Mutating a minibinder against a PIN domain protein

The target is a PIN domain nucleic acid-binding protein from the TACK group: MLHRGYKTLIGAISIITVVEWPPSLLYVPEVLYPTKEDYKTAVEWQMKLREIGNPLPAADLVIAATALNNDMTLVTLDSHFQIIGEIEPKLRLEILQF

The starting binder is an 89-residue miniprotein: QRRVDASEAFDEAVDEAAEIYEGDDDEELEEVAEELAEFLFGYLLRYFSARARARGRYRTVFSFSRRDAEELGERLLDELRERLRRRRQ

Predicted starting complex, target first:
């Protein structure tokens, strides 16, 4: 049983990730919806990132902003999120490696 | 920022998939690629939930793009095919 113990999972996922891959909904105890503040944070980050030549996809910025503004750790496979850390050291980030 | 080794979760996912799809040939395995990505995602969530609990962290946010799912599914499929070939020898 691959999902045994699923009810004891600790974690959340952005609605954006669910839209990108709907099967993810089967595994998460909580789904987060971005706030207006998250979008404002994402815009400010993109302005800074464009200044240094490293713009990121809007979806990634909003996901990271949601994690930061909820005081959560962002866990991801995508190392591109490390670029946000260059302009926002308060973002707690864990990059998975295989 | 931290790098976290997820290779154990990956290997466990391949082992379980090998039990489930033991009789499938390469064409049949191709047809379940999305299910394989789902299996891996479930293992990653389980792994990180247990890790967060052990370290006393209250909340994490997972990010997983469709491209990530496709790439990991292909890698899982390749490893599964190799393990099933070895089992049949």
């Amino acid at each position: 049983m691959l999902h045994r113990g699923y009810k004891t999972l600790i974690g959340a996922i952005s609605i954006i990730t669910v839209v990108e891959w709907p099967p993810s909904l089967l595994y998460v105890p909580e789904v987060l919806y971005p706030t207006k503040e998250d979008y404002k944070t994402a815009v400010e980050w993109q302005m800074k990132l464009r200044e240094i030549g490293n713009p990121l996809p809007a979806a990634d910025l909003v996901i990271a902003a949601t994690a930061l503004n909820n005081d959560m750790t962002l866990v991801t496979l995508d190392s591109h999120f490390q670029i946000i850390g260059e302009i926002e050291p308060k973002l707690r980030l864990e990059i998975l490696q295989f | 920022q931290r790098r976290v080794d997820a290779s154990e979760a990956f290997d466990e996912a391949v082992d379980e998939a090998a039990e489930i799809y033991e009789g499938d040939d390469d064409e049949e395995l191709e047809e379940v690629a999305e299910e394989l990505a789902e299996f891996l995602f479930g293992y990653l969530l389980r792994y990180f939930s247990a890790r967060a609990r052990a370290r006393g962290r209250y909340r994490t946010v997972f990010s997983f793009s469709r491209r990530d799912a496709e790439e990991l599914g292909e890698r899982l499929l390749d490893e599964l095919r190799e393990r099933l070939r070895r089992r049949r020898q």

The site includes two exposed target strands. The binder's first strand pairs with target L93 to Q97, and its second strand runs between target T73 to V75 and the loop around A12. The binder's helices face target W21, Y27, L77, L96 and F98. All structures and effects described here are computational predictions for the interface, and none has been measured.

Every mutation is in the binder. Each design is compared with the parent sequence, meaning the best one so far, which at first is the starting binder.

What happens when R2F, Y58F and R75W are made together?

Result: The design ranks far worse. In the parent, binder R2 pairs through its backbone with target L93 and I95 and lies against E94, R75 rests on target F98, and Y58 only grazes target I10. The mutant cannot be placed reliably on the target, so the loss cannot be traced to any one of the new aromatic side chains.

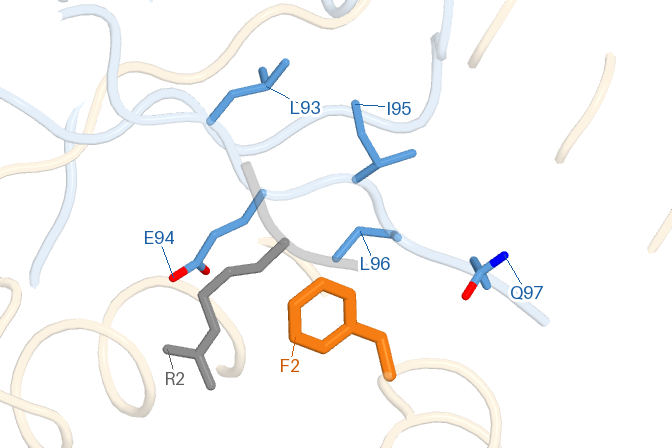
R2F is overlaid on the parent's pose beside target L93 to Q97, with the old side chain gray, the new one orange and target residues blue. Only one of the repeated predictions is pictured each time, with dashes for its possible hydrogen bonds; some don't hold up in repeat predictions, and the text doesn't count them.

How does the binder respond to R46N with T60L?

Result: Predicted affinity is essentially unchanged. Binder N46 settles against target Y6 and L9, where the arginine made only glancing contacts. On the second strand, L60 keeps the backbone hydrogen bond to target A12 and touches T73 as well as V75. A salt bridge from binder R51 to target E94 disappears, so gains and losses may cancel. Neither mutation is kept.

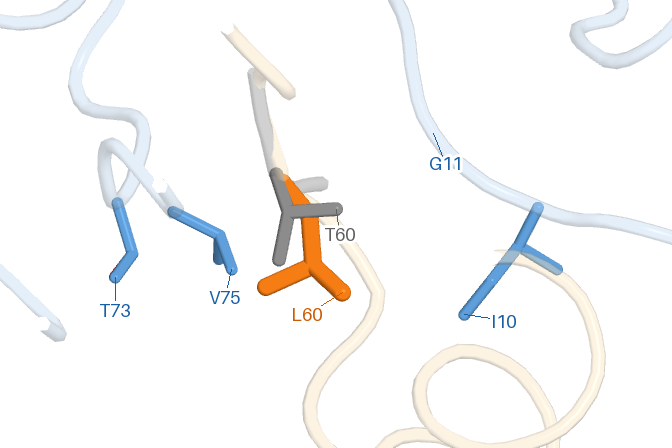
T60L is shown with target I10, G11, T73 and V75.

What is the effect of F39V, F48K and R59E?

Result: The combination is computed to be strongly unfavorable. Binder F39, F48 and R59 originally lean on target L2, L96 and M72, respectively, and the mutant has no dependable binding position. Placing a charge against the nonpolar L96 or reversing the charge at position 59 could each be costly, but this design does not separate them.

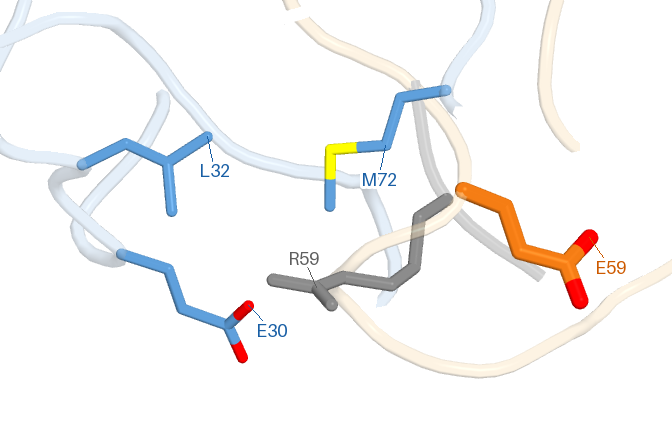
R59E appears alongside target E30, L32 and M72.

Where do E34Y, F62L and R75S leave the design?

Result: It ranks worse. In the parent, binder E34 hydrogen bonds to target W21, F62 covers target V75 while bonding to the A12 backbone, and R75 touches target F98. All three side chains have partners to lose, but the mutant's placement is too uncertain to show which matters.

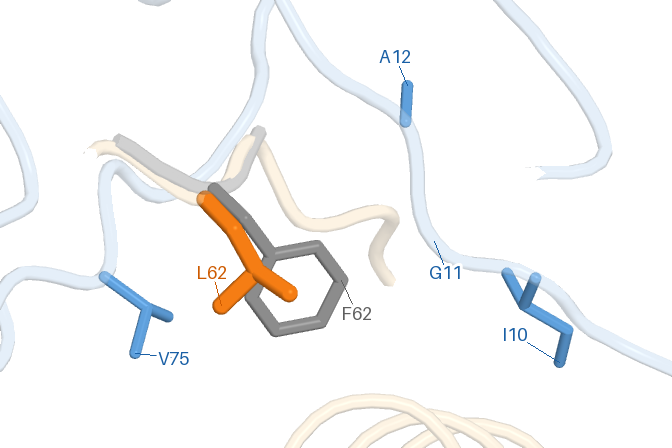
F62L is drawn with target I10, G11, A12 and V75.

What does F62Y do on its own?

Result: The design ranks about level with the parent. Tyrosine preserves the ring against target V75 and the backbone bond to A12, adding contact with G11 and a hydrogen bond to the I10 backbone. The new bond may only repay the cost of taking a hydroxyl out of water. The parent retains F62.

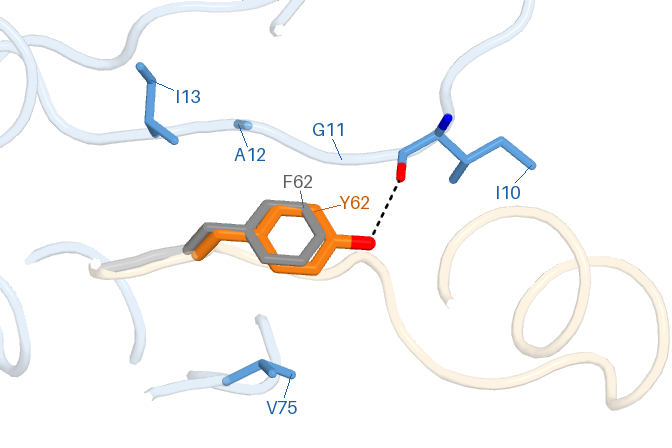
F62Y is shown beside target I10 to I13 and V75.

How does F10E fare in the first helix?

Result: Predicted affinity decreases sharply. Binder F10 lies against F98, the target's last residue, and with glutamate there the prediction no longer settles on a trustworthy complex. Because this is a single mutation, it suggests that position 10 needs a nonpolar side chain, whether to cover F98 or to support the binder's own fold.

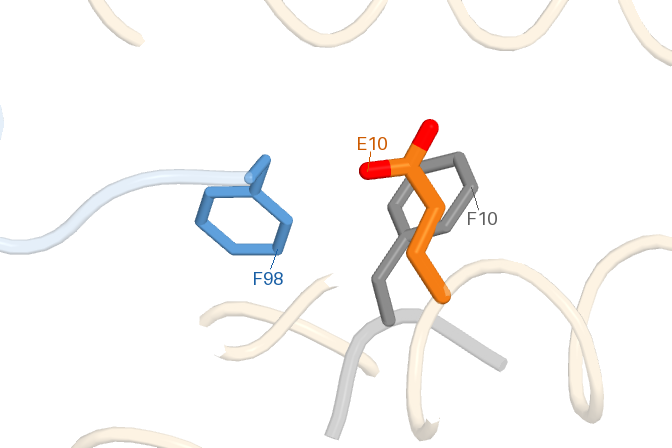
F10E is shown next to target F98.

What follows from trimming the second strand with R59A?

Result: The mutation is computed to be unfavorable. Binder R59 rests along target M72 and pairs with the T73 backbone, whereas alanine only brushes these residues. New contacts elsewhere, including binder L45 with target V28, do not compensate. The arginine side chain probably helps to seat this end of the strand.

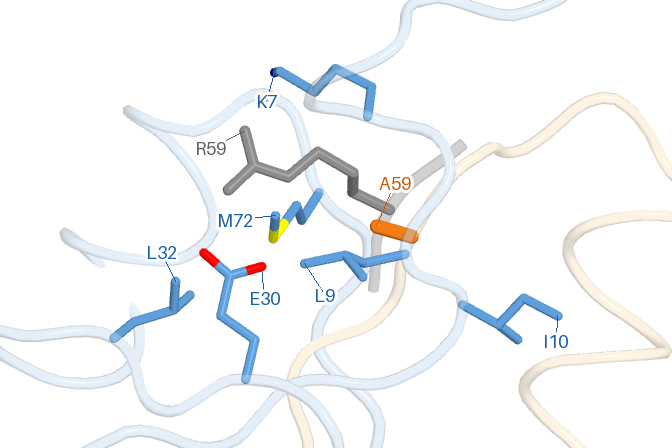
R59A is drawn with target K7, L9, I10, E30, L32 and M72.

How does V61L, on the same strand, compare?

Result: This design ranks better. Both residues pair with the backbone of target T73 and V75 and touch A67 and M72. Leucine gives up contact with target L74 but reaches A12, I13 and T66, which suggests that its extra length fills this largely nonpolar pocket more fully. Binder Y58 also gains contact with target D71 and R92. V61L is carried into the parent sequence.

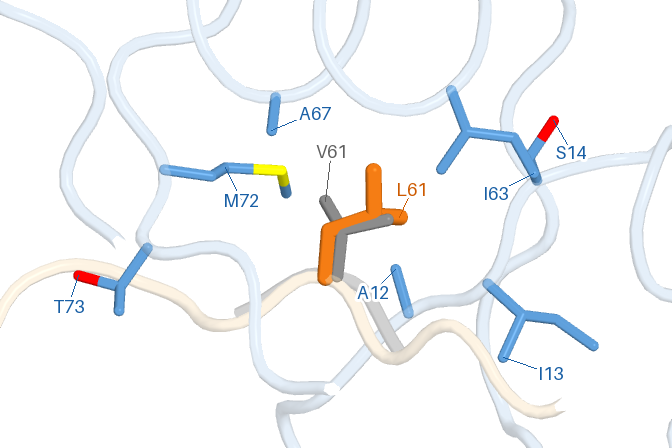
V61L is shown among target A12, I13, S14, I63, A67, M72 and T73.

What comes of combining L61M, F62Q and D68E?

Result: A large decrease in predicted affinity follows. Binder M61 extends farther, to target S14 and I63, but Q62 loses the phenylalanine's contact with target V75. Binder E68 hydrogen bonds to the backbone of target D78 while remaining, like the aspartate, close to its negative charge. Uncovering V75 is a plausible cause, though no mutation is isolated here.

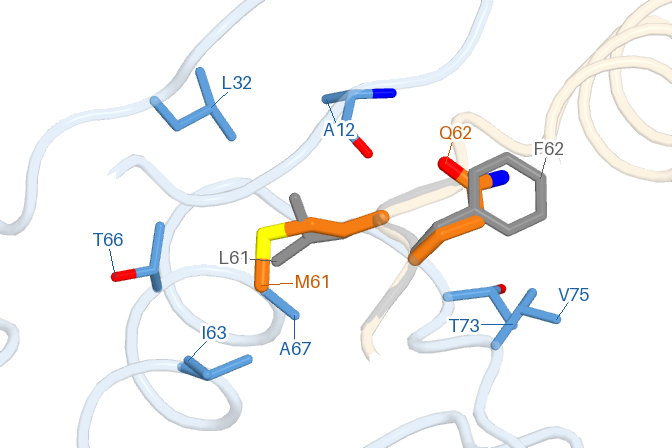
L61M and F62Q are shown with target A12, L32, I63, T66, A67, T73 and V75.

What does F39E do in the second helix?

Result: The design ranks worse. In the current parent, binder F39 only skims target Y27, and glutamate does the same. Binder S49 even regains a hydrogen bond to the target I10 backbone. The contacts do not explain this decline.

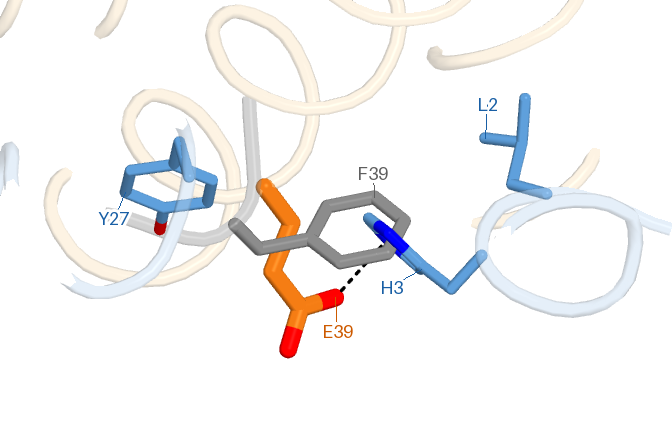
F39E appears with target L2, H3 and Y27.

How do R3H and L45K work out together?

Result: Predicted affinity decreases. Binder H3 keeps the contact with target Q97 and adds I95. Binder L45 had nestled against target Y27 and V28, but lysine makes little contact, and nearby binder E38 and F41 lose their contacts with target W21, P23 and S24. A charge may suit this nonpolar patch poorly, although R3H could also contribute.

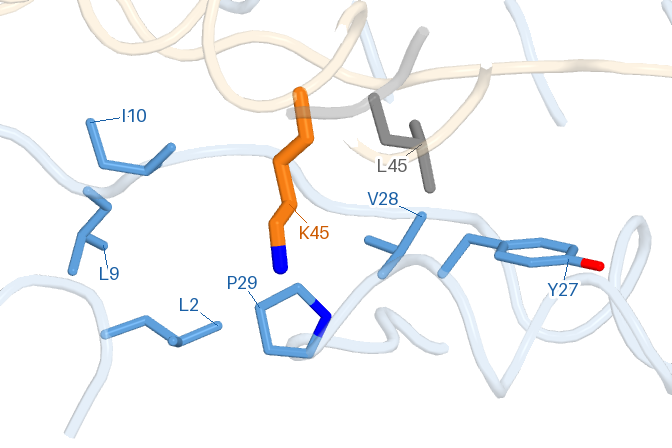
L45K is shown near target L2, L9, I10, Y27, V28 and P29.

What happens with an aromatic ring at position 59, as R59F?

Result: It is computed to be highly unfavorable. Phenylalanine preserves the contact with target M72 and the pairing with T73, but cannot form the salt bridge that R59 makes with target E30 in this parent. Binder Y58 also slips away from target D71 and R92. Taken with R59A, this suggests that the position benefits from arginine's reach and charged tip, which bulk alone does not replace.

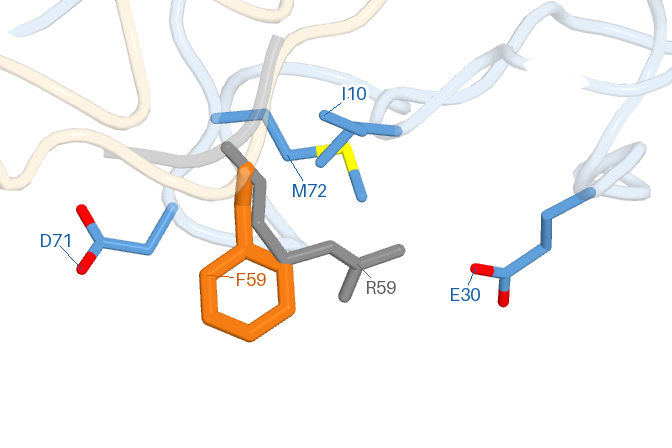
R59F is drawn with target I10, E30, D71 and M72.

How does the first strand respond to V4E?

Result: The mutant ranks worse. Binder V4 sits against target E94 and L96 and pairs with the backbone of I95 and Q97. Glutamate holds no lasting contact, and binder Q1 and R2 lose their hold on target L93 and I95 too. Valine favors strands, while glutamate would bring a like charge near E94, and either difference could explain the strand peeling away.

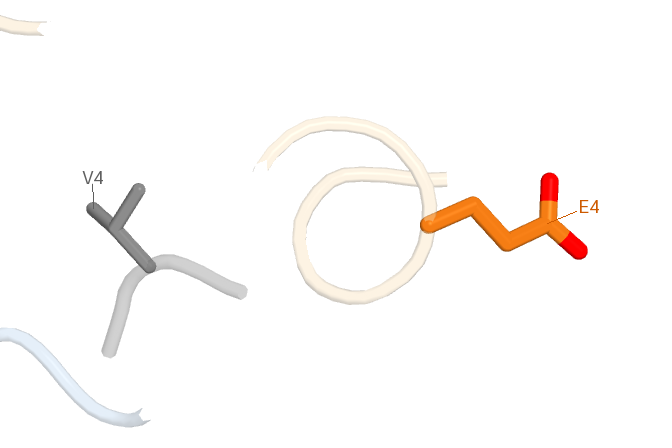
V4E is shown with the old binder overlaid on the new pose, and no target residue is near enough to be drawn.

What is the outcome of F10L, F39E and F48I together?

Result: Predicted affinity increases. Binder L10 still meets target F98, I48 still meets target L96, and E39 stays at the margin, near target H3. Binder A6 takes over from V4 against L96, and R55 forms a salt bridge with target E94. Since F39E alone was unfavorable, the smaller nonpolar residues at 10 and 48 may be responsible, perhaps by letting the helices sit more snugly, but neither is tested alone. All three mutations join the parent sequence.

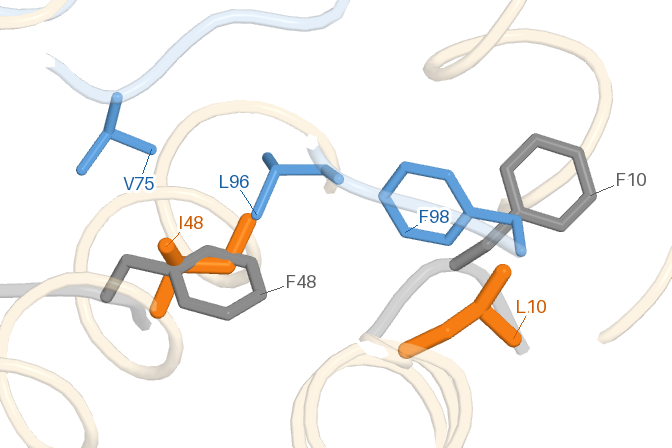
F48I and F10L are shown with target V75, L96 and F98.

What does D5T change?

Result: The design ranks far worse. Aspartate and threonine both make only slight contact with target Q97, so direct contacts explain little. Nearby, binder R2 loses its backbone bond to target I95 and A6 leaves target L96. Aspartate may help to shape the turn from the first strand into the first helix.

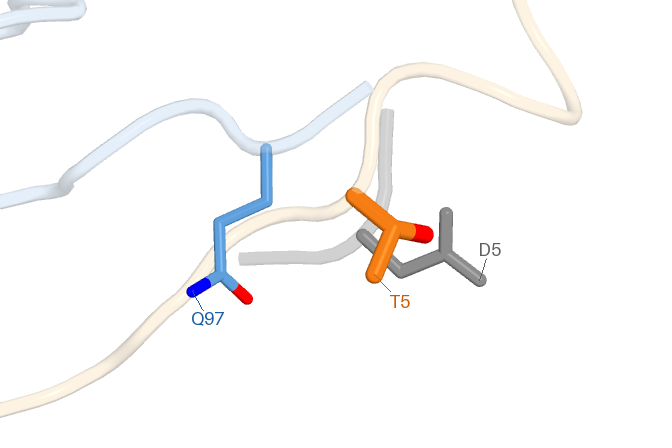
D5T is shown beside target Q97.

How do R2K and S49L affect the interface?

Result: The pair is computed to be very unfavorable. Binder K2 keeps the backbone pairing with target L93 and I95 but loses the arginine's salt bridge to E94. Binder L49 lies against target L9 and I10 but has no hydroxyl to bond with the I10 backbone, as serine did. Either lost polar interaction could matter.

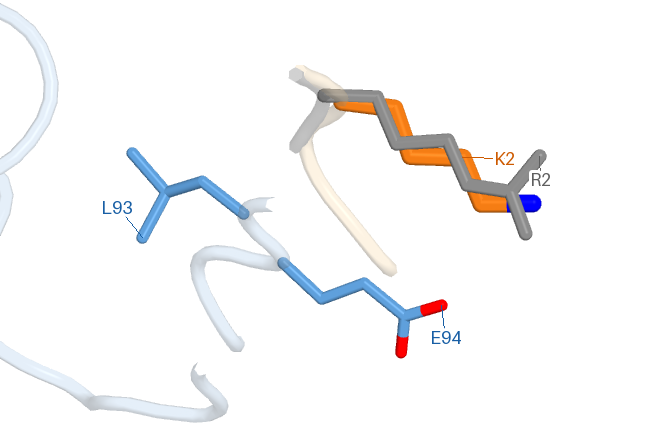
R2K is drawn with target L93 and E94.

What happens when V32H is paired with T60L?

Result: The design ranks better. Binder position 32 has no persistent target contact before or after. L60 again adds target T73 to its contact with V75 and keeps the bond to A12. Elsewhere, binder V4 returns to target L96 and R57 forms a salt bridge with target E94, while Y58 loses D71 and R92. T60L is the more direct explanation, but it brought no gain alongside R46N in an earlier parent, and an indirect effect of V32H is possible. Both mutations enter the parent sequence.

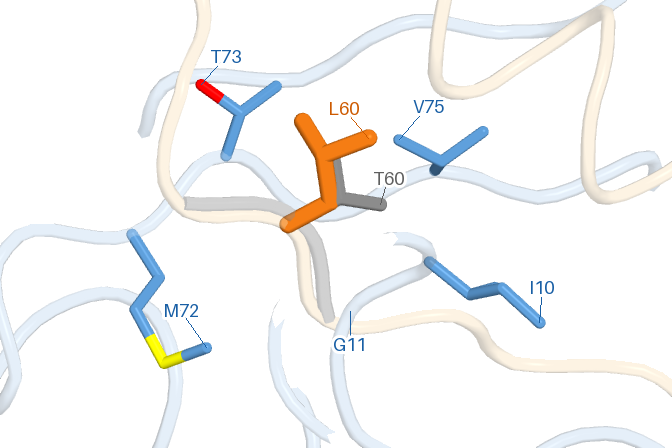
T60L is shown with target I10, G11, M72, T73 and V75.

What is the effect of I48M, L61F and L72Q?

Result: Predicted affinity decreases. Binder M48 spreads from target L96 to V75, T76 and L77, and F61 adds target S14 and L32. However, binder Q72 loses the leucine's contact with target L77, and binder L44 shifts off target F98. Crowding by the larger residues or a polar group on the nonpolar L77 and F98 surface could be responsible.

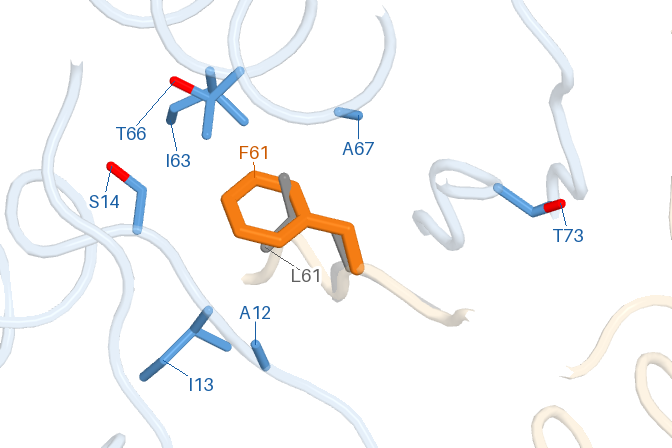
L61F is shown among target A12, I13, S14, I63, T66, A67 and T73.

How does the design fare with S7R, G42M and D68Q?

Result: It ranks worse. Binder position 7 stays peripheral, and Q68 touches target L77 as the aspartate did. Binder M42 reaches target Y6, W21 and Y27, where glycine hardly made contact, but binder F41 and L45 both lose Y27. Methionine may displace its neighbors, though the other mutations cannot be ruled out.

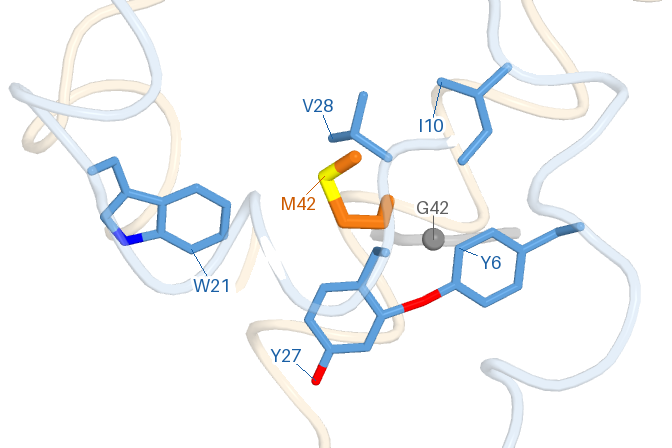
G42M is drawn with target Y6, I10, W21, Y27 and V28.

The best design carries F10L, V32H, F39E, F48I, T60L and V61L. It ranks far better than the starting binder, and its interface is predicted with confidence.

Its sequence is: QRRVDASEALDEAVDEAAEIYEGDDDEELEEHAEELAEELFGYLLRYISARARARGRYRLLFSFSRRDAEELGERLLDELRERLRRRRQ

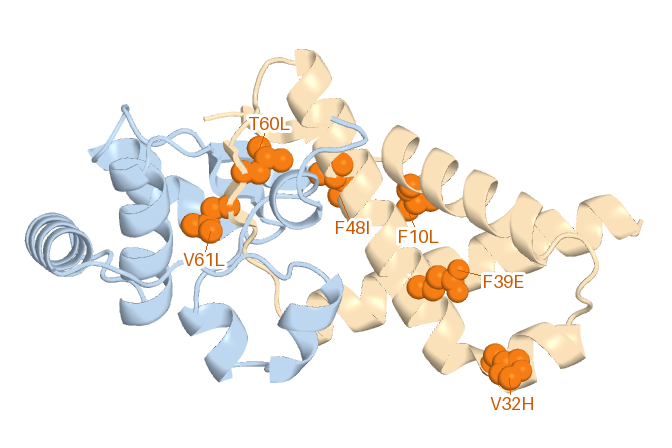
The final complex shows the target in pale blue and the binder in pale orange, with side chains that differ from the start as orange spheres.

What does this target want from a binder?

The predictions favor backbone pairing at both target strands, with binder R2, V4 and A6 along target L93 to Q97, and binder positions 59 to 63 between target A12 and T73 to V75. On the first strand, they favor valine at 4 and aspartate at 5. On the second, they favor arginine at 59 and leucine at 61, the only improvement isolated by a single mutation. Leucine fits at 60, and either phenylalanine or tyrosine serves at 62.

Around the strands, the best design uses medium-sized nonpolar side chains: binder L10, L44, I48 and L72 cover target L77, L96 and F98, while binder F41 and L45 meet target Y27. Polar contacts line the edges, with binder S49 bonding to the target L9 and I10 backbone and binder R55 and R57 pairing with target E94.

The predictions argue against glutamate at 4 or 10, threonine at 5, and alanine or phenylalanine at 59. Less certainly, since these changes came in combinations, they disfavor charged or polar residues at 45, 48, 62 and 72, and larger residues at 42 and 61. Added contacts did not ensure a better ranking when existing ones were lost along the way.